Side-chain changes in a minibinder against a cyanobacterial addiction module antitoxin

The target is a protein from Cyanobacteriota annotated as an addiction module antitoxin, and the sequence used may represent one domain of it.

Target sequence: MQNDSFLIKIDLTPEYQRNLKSLAKKYRKIRSDTQSFITELQKVHLLGDRLTGFDEDVYIYKARVKNSNIQKGKSAGYRVIYLLESETSILLLTIYSKSEQEDITDHDINSILDEFYKDE

The binder is an 89-residue minibinder with this starting sequence: DLSEAIREKTKEVIKKAFKGSEEEEKVLEFTVKYEDLGKEREIPVEIDVELEKDKDGKDIFYVLSKFIYKENGVEKTGYLQFPVQVDLN

Folding the sequences together gives this model.
Amino acid sequence: MQNDSFLIKIDLTPEYQRNLKSLAKKYRKIRSDTQSFITELQKVHLLGDRLTGFDEDVYIYKARVKNSNIQKGKSAGYRVIYLLESETSILLLTIYSKSEQEDITDHDINSILDEFYKDE
Amino acid sequence: DLSEAIREKTKEVIKKAFKGSEEEEKVLEFTVKYEDLGKEREIPVEIDVELEKDKDGKDIFYVLSKFIYKENGVEKTGYLQFPVQVDLN
């Protein structure tokens, strides 16, 4: 059992939640695959590659997550885009299957951020 | 805090709902209490639960939770994604 140490807070956007549910209709093991990713992210605080094209104080990353439903490695699995909101807070912005769509654009990421923070 | 209250209540609800059940998926609802600005609040929480086997063949429940709550008097929608392991017997 995990000690009650402070873990990084993981929040989800409506976009991430919607896409996860949509992908789950096709990829039954997506929840276990993404939970494994979340658990590891909370341990190491950083996974994947930082995206360029954003302000220098904005830390957005793209991580490759294995899709256990197919016989291909991480290069053909899911992509999770996340924001390091602070040293103690991560916001999962979106998830998509690389085998089903091209990589997300900076415009799409900005749209997700704008929608999430519009009520603040 | 609210997240811990949801996680603890989820364990109880899953154990009751899945004991003796052959279903591998359920949508469940319950309430939790929490404090905001010195006031106790009680809100409904919805969980979407999927049962799978872990690497050792034991039951593991994958939970997506959605709820509407107040933080410093401001209404927000919250989402959690977490696993649960409970012994059904």

The site on the target comprises a strand from Lys9 to Leu12, a loop residue at Thr13, and a helical surface running from Pro14 to Ile38. It mixes charged side chains, mostly basic, with polar and hydrophobic ones, and the binder faces it mainly with its second, third and fourth strands. All structures and outcomes here are computed, and none has been checked by experiment. Each variant is built on the best design so far, called the incumbent, and is compared with it.

Leu80Arg, on the binder's fourth strand, ranks higher than the starting design. The leucine only grazes target Leu12, whereas the arginine forms a salt bridge with target Asp11 and lies against target Lys9 despite their like charges. Nearby, binder Tyr79 gains a main-chain hydrogen bond with target Leu12, while binder Gln81 loses its hydrogen bond to target Tyr16. The new charge pair and closer strand pairing probably outweigh the costs, and the change is carried forward.

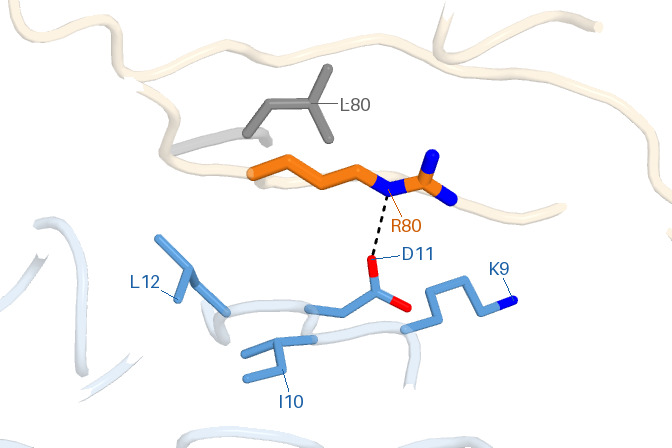
Leu80Arg is shown with the old side chain in gray, the new one in orange, and target Lys9, Ile10, Asp11 and Leu12 in blue. The close-ups each come from a single predicted structure, whose polar contacts are dashed; the text counts only contacts that most of the models share.

Asp48Asn, on the second strand, is predicted to weaken binding greatly. In the incumbent, the aspartate forms salt bridges with target Lys21 and Arg31; with asparagine, the binder cannot be placed reliably. Since the two side chains are almost the same size, loss of the negative charge is the likely cause.

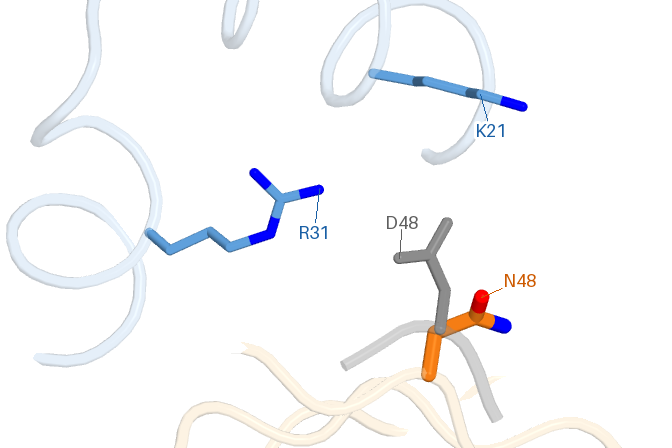
Asp48Asn is shown with target Lys21 and Arg31.

Phe82Thr, on the fourth strand, is far inferior by the score. The phenylalanine makes only marginal contact with target Gln35, yet the variant has no dependable binding geometry. The contacts do not explain this, although the ring might support the binder's own fold.

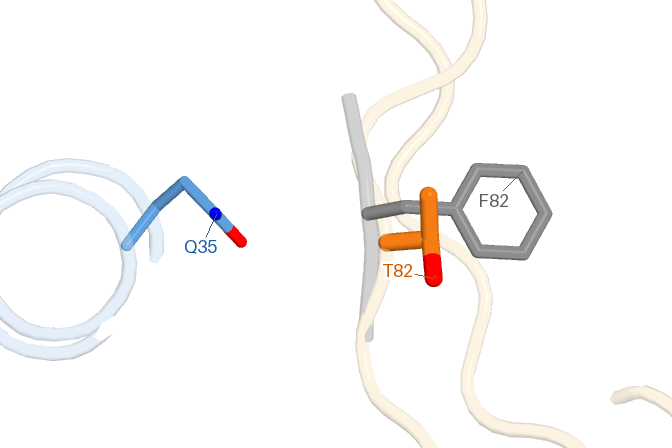
Phe82Thr is shown beside target Gln35.

With Glu50Asp, on the second strand, the design ranks lower. The glutamate rests against target Arg31 and forms a salt bridge with it, while the aspartate variant yields no trustworthy complex. Aspartate keeps the charge but is one methylene shorter, so reach may matter in this particular incumbent.

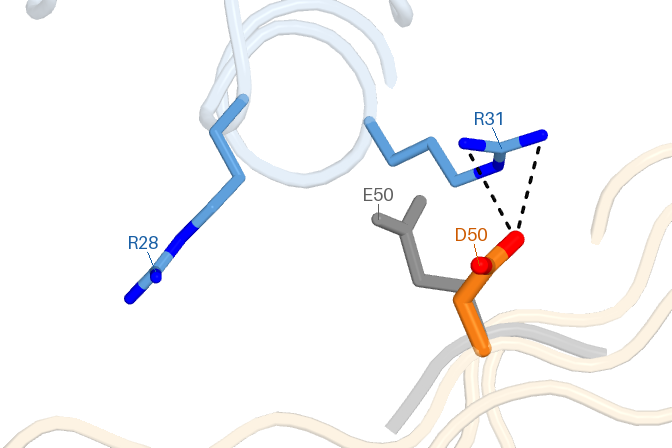
Glu50Asp is shown with target Arg28 and Arg31.

Tyr62Arg, on the third strand, ranks far lower than the incumbent. The tyrosine lies across target Arg31, Ser32 and Gln35, and its replacement leaves the binder's position uncertain. Arginine removes a broad aromatic surface and would put positive charge near target Arg31, either of which could account for the result.

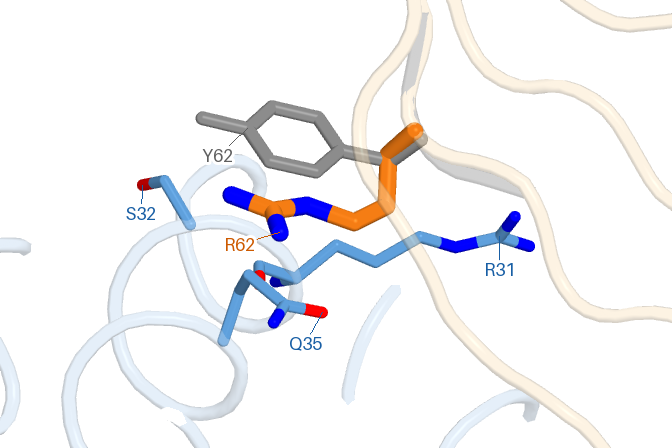
Tyr62Arg is laid onto the earlier design's pose, with target Arg31, Ser32 and Gln35.

Glu52Leu and Gln81Ser together are predicted to weaken binding sharply. Binder Glu52, on the second strand, only brushes target Arg28, Arg31 and Ser32. Binder Gln81, on the fourth, hydrogen-bonds to target Thr34 and the backbone of target Arg31, and packs against target Ile38. No reliable complex emerges for the variant. Serine is probably too short to replace the glutamine's contacts, but the effects of the two changes cannot be separated.

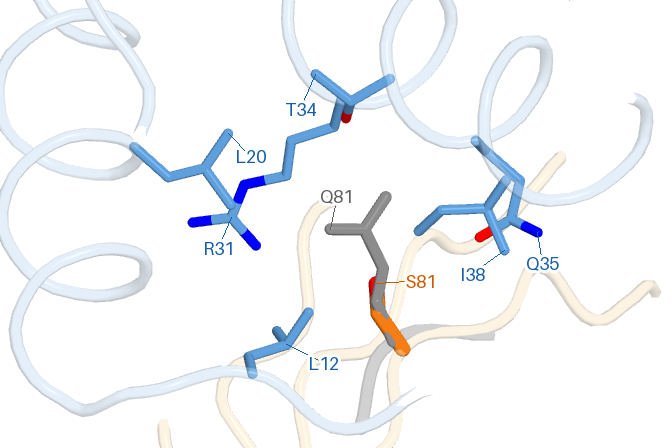
Gln81Ser is laid onto the earlier design's pose, with target Leu12, Leu20, Arg31, Thr34, Gln35 and Ile38.

The variant combining Glu52Gln and Tyr79Arg is far superior by the score. Binder Gln52 makes a hydrogen bond to the backbone of target Arg28, plausibly because its amide can donate one where a carboxylate cannot. On the fourth strand, Arg79 keeps the tyrosine's main-chain bond with target Leu12 and its packing against target Leu12, Pro14 and Gln17. It adds a hydrogen bond to Gln17 and a backbone-mediated one with target Asp11. Elsewhere, binder Leu64 now touches target Arg31, and binder Arg80 packs against Asp11. Arginine seems suited to position 79 because its long stem preserves packing while its tip offers hydrogen bonds. Neither change can be credited alone, and both enter the incumbent.

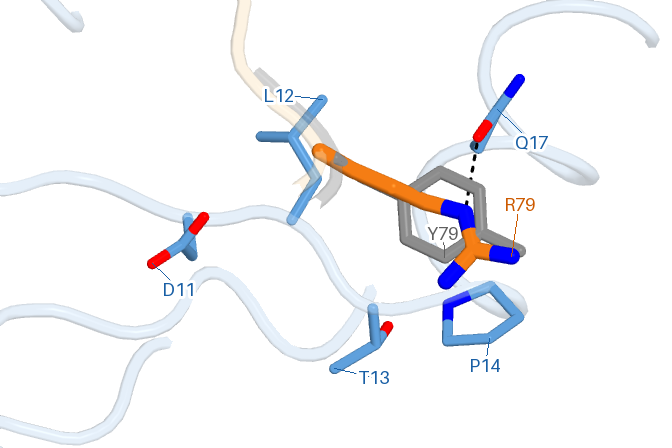
Tyr79Arg is shown with target Asp11, Leu12, Thr13, Pro14 and Gln17.

Pro83Ala, on the fourth strand, is predicted to strengthen binding. Both residues sit against target Gln35, so the differences in contact lie elsewhere. Target Arg28 gains a salt bridge with binder Glu24 and packing from binder Gln52, and binder Leu64 shifts from target Arg31 to Lys21. Arg31 also loses its salt bridge with binder Asp48 and its backbone hydrogen bond with binder Gln81. Proline fits poorly in most strands, so alanine may let the sheet settle more favorably. This variant becomes the incumbent.

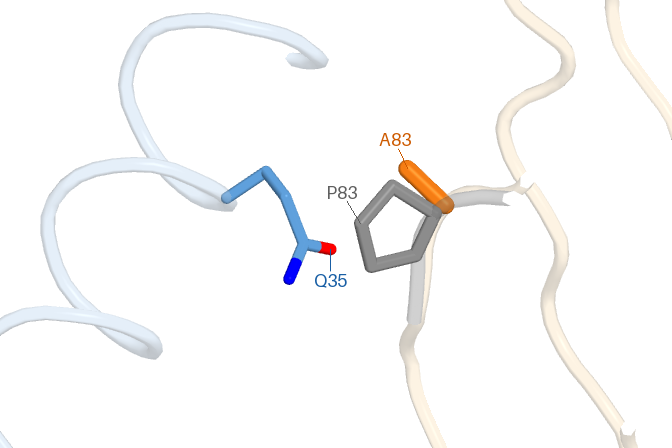
Pro83Ala is shown beside target Gln35.

Lys76Asn, also on the fourth strand, leaves the ranking essentially unchanged. The lysine lies near the like charge of target Lys9, while the asparagine has no persistent contact with the target. Any repulsion there appears to cost little, and the change is not kept.

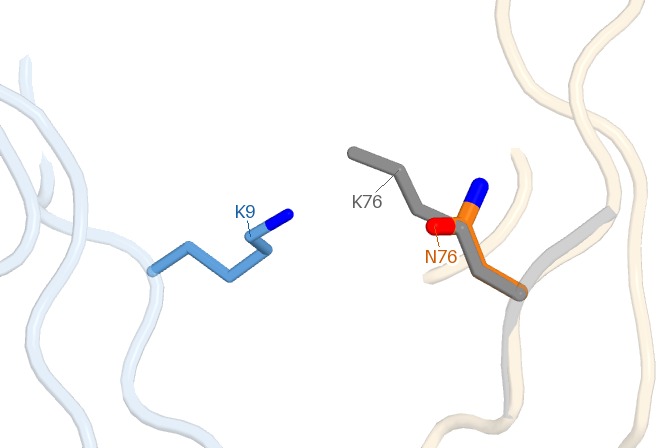
Lys76Asn is shown beside target Lys9.

Tyr62Asp with Leu64Glu, both on the third strand, ranks far lower. In the incumbent, the tyrosine covers target Arg31, Ser32 and Gln35, and the leucine meets target Leu20 and Lys21. The variant has no well-defined placement. Although acidic residues might seem to complement this basic surface, the pair probably sacrifices necessary packing and puts charge where it is poorly solvated. The share due to each change is unknown.

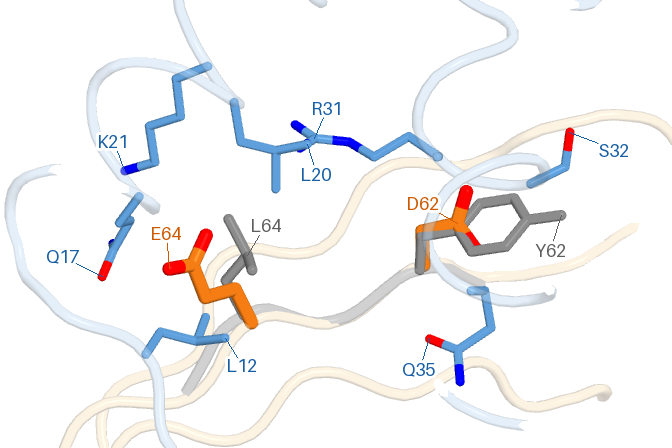
Tyr62Asp and Leu64Glu are laid onto the earlier design's pose, with target residues including Leu20, Lys21, Arg31, Ser32 and Gln35.

Glu24Arg, in a binder loop, is about equal to the incumbent by the score. A salt bridge with target Arg28 gives way to a close approach of like charges, and binder Arg79 loses its hydrogen bond to target Gln17. Tolerance of a full charge reversal suggests that this loop contributes little, perhaps because it can move and stay hydrated. The incumbent keeps Glu24.

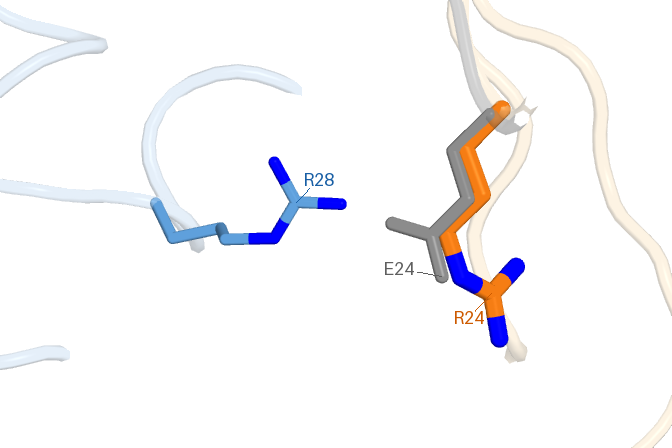
Glu24Arg is shown beside target Arg28.

Glu71Asp, on the third strand, is predicted to leave binding much as it is. The glutamate forms a salt bridge with target Lys9, whereas the shorter aspartate makes no lasting contact. That bridge therefore seems dispensable, and the incumbent stands.

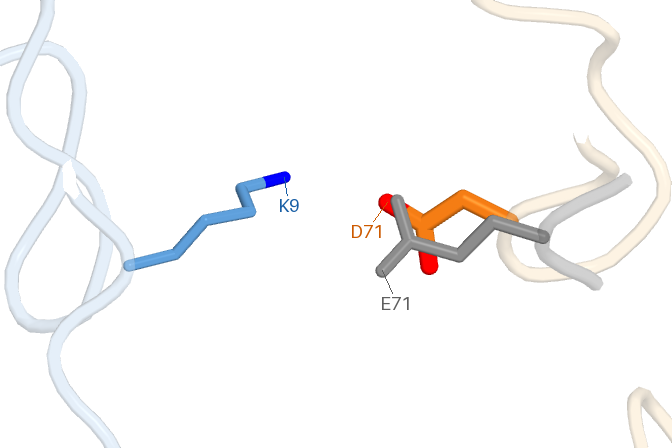
Glu71Asp is shown beside target Lys9.

Leu51Gly and Gln81Val give a variant that is far inferior by the score. On the second strand, Leu51 has a backbone hydrogen bond with target Arg28 that glycine does not maintain. Binder Gln81 packs against target Leu12 and Ile38 and hydrogen-bonds to target Tyr16 and Thr34, while valine only skims Leu12, Gln35 and Ile38. The surrounding contacts also shift: binder Leu64 moves from target Leu20 and Lys21 to Leu12 and Gln17, binder Arg79 gains packing against Gln17, and binder Gln52 loses packing against Arg28. Glycine may loosen the strand, and valine lacks both the reach and the amide of glutamine, so either could be responsible.

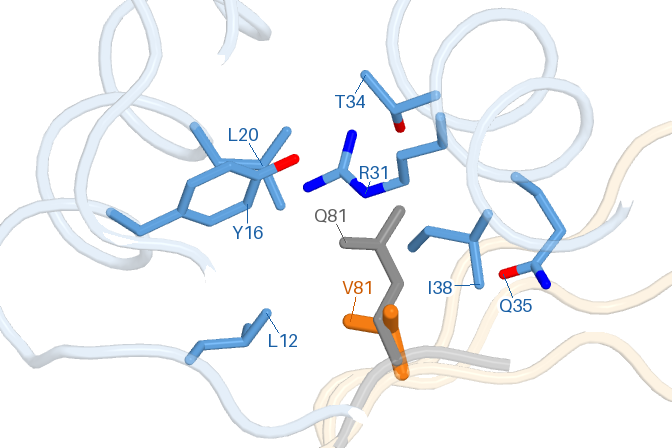
Gln81Val is shown with target residues including Leu12, Tyr16, Thr34, Gln35 and Ile38.

Gln52Asn with Arg79Tyr is predicted to weaken binding substantially. The shorter asparagine loses the glutamine's hydrogen bond and packing with target Arg28. Tyrosine retains the main-chain bond with target Leu12 and lies against target Leu12, Pro14 and Gln17, but lacks the arginine's hydrogen bonds with Asp11 and Gln17. Binder Glu24 also loses its bridge to Arg28, while binder Leu64 gains contact with target Arg31. The result again points to binder positions 52 and 79 as a pair, without showing which matters more.

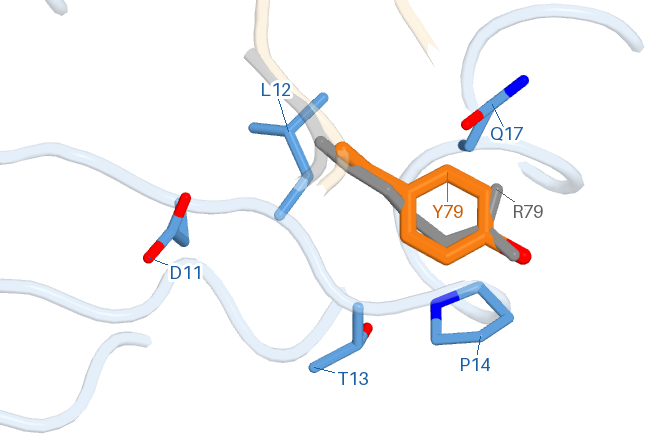
Arg79Tyr is shown with target Asp11, Leu12, Thr13, Pro14 and Gln17.

Glu50Asp, now made in the current incumbent, ranks about level with it. Aspartate keeps the salt bridges with target Arg28 and Arg31 but loses the packing against Arg31, and binder Arg79 loses its backbone-mediated bond with target Asp11. The same change ranks lower in the earlier background, so the intervening changes at binder positions 52, 79 and 83 may make the interface less reliant on this side chain. Glu50 is retained.

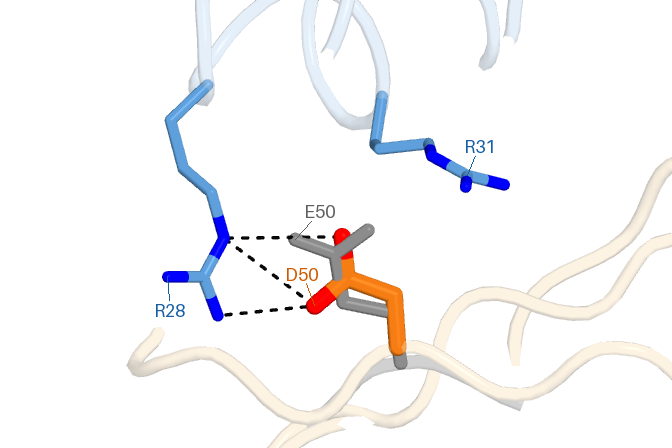
Glu50Asp is shown with target Arg28 and Arg31.

By the score, Tyr62Gln is inferior to the incumbent. Glutamine still touches target Arg31 and adds a backbone hydrogen bond with it, but gives up the ring's contacts with target Ser32 and Gln35. Arg31 also gains a salt bridge and a backbone hydrogen bond with binder Asp48, and packing from binder Leu64. Meanwhile, binder Gln81 loses its contacts with target Leu12 and Tyr16, and binder Gln52 no longer packs against target Arg28. The added interactions around Arg31 apparently do not make up for the broader fit seen with tyrosine.

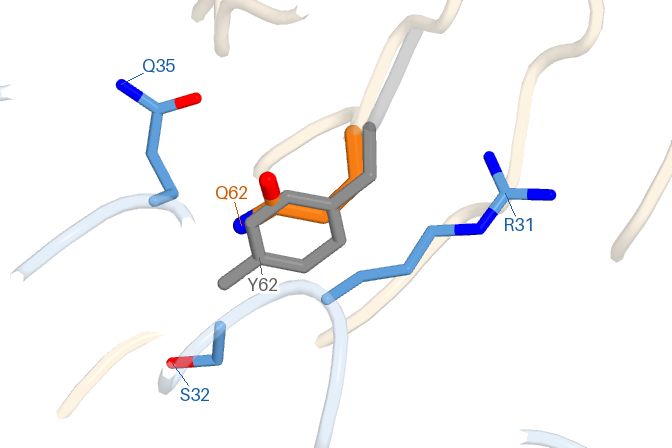
Tyr62Gln is shown with target Arg31, Ser32 and Gln35.

Asp48Pro combined with Tyr69Arg ranks far lower. In the incumbent, Asp48 forms a salt bridge with target Lys21, while Tyr69, on the third strand, scarcely reaches target Lys9. The variant cannot be positioned with confidence. Proline removes the negative charge and may distort the second strand, which would agree with the result for Asp48Asn, but a contribution from the arginine cannot be excluded.

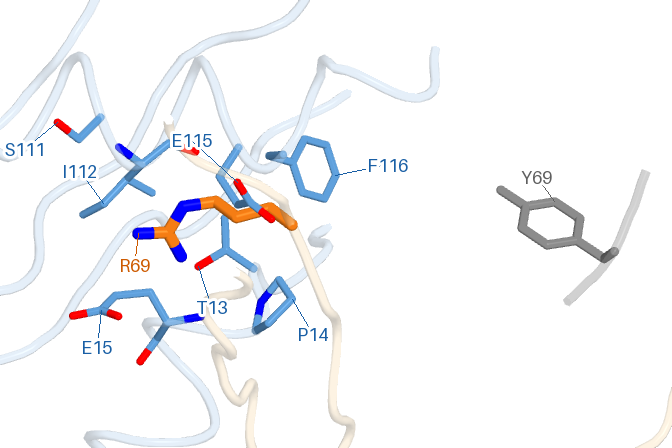
Tyr69Arg is laid onto the earlier design's pose, with target residues including Thr13, Pro14, Glu15, Ile112, Glu115 and Phe116.

Glu50Ala has no appreciable effect on predicted binding. Alanine stays in contact with target Arg31 but forfeits the salt bridges with target Arg28 and Arg31. In this background, neither the charge nor the length of the glutamate appears necessary, even though its contacts look favorable. The change is not adopted.

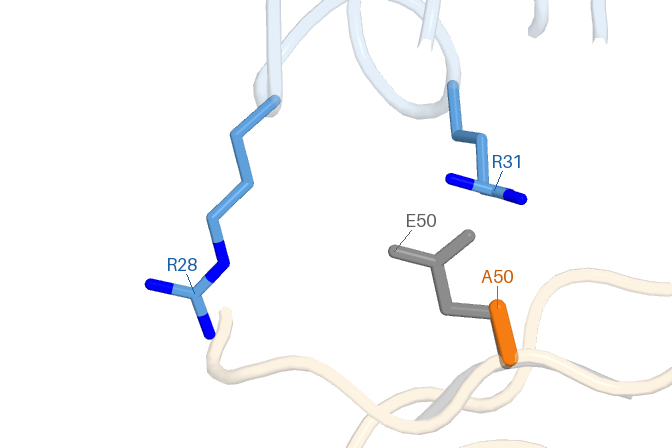
Glu50Ala is shown with target Arg28 and Arg31.

The best design overall carries Glu52Gln, Tyr79Arg, Leu80Arg and Pro83Ala. It ranks far higher than the starting design, and its interface is predicted with confidence.

Final sequence: DLSEAIREKTKEVIKKAFKGSEEEEKVLEFTVKYEDLGKEREIPVEIDVELQKDKDGKDIFYVLSKFIYKENGVEKTGRRQFAVQVDLN

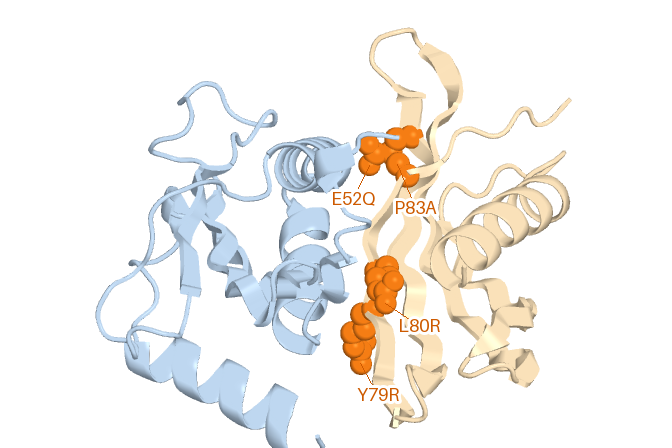
The whole final complex is shown with the target in pale blue, the binder in pale orange, and the side chains that differ from the start as orange spheres.

The predictions favor a binder whose fourth strand pairs with the target backbone at Leu12, with arginine at binder position 80 to meet target Asp11 and alanine in preference to proline at 83. Arginine at binder position 79 and glutamine at 52 are favored as a pair, the former engaging the target from Asp11 to Gln17 and the latter the backbone of target Arg28. Against the helical surface, the preferred binder residues are a negatively charged aspartate at 48, near target Lys21, and an aromatic tyrosine at 62, across target Arg31, Ser32 and Gln35. A hydrophobic leucine at 64, a long polar glutamine at 81 and leucine at 51 also appear worth keeping, though the evidence comes only from paired changes. Binder Phe82 is favored over threonine despite its scant contact.

The predictions disfavor neutralizing binder position 48, replacing the packing residues of the third strand with charged or polar ones, and combinations that shorten the glutamines at 52 or 81. Salt bridges from binder positions 24, 50 and 71 can each be lost at little predicted cost in the final design, although position 50 is less forgiving in an earlier one.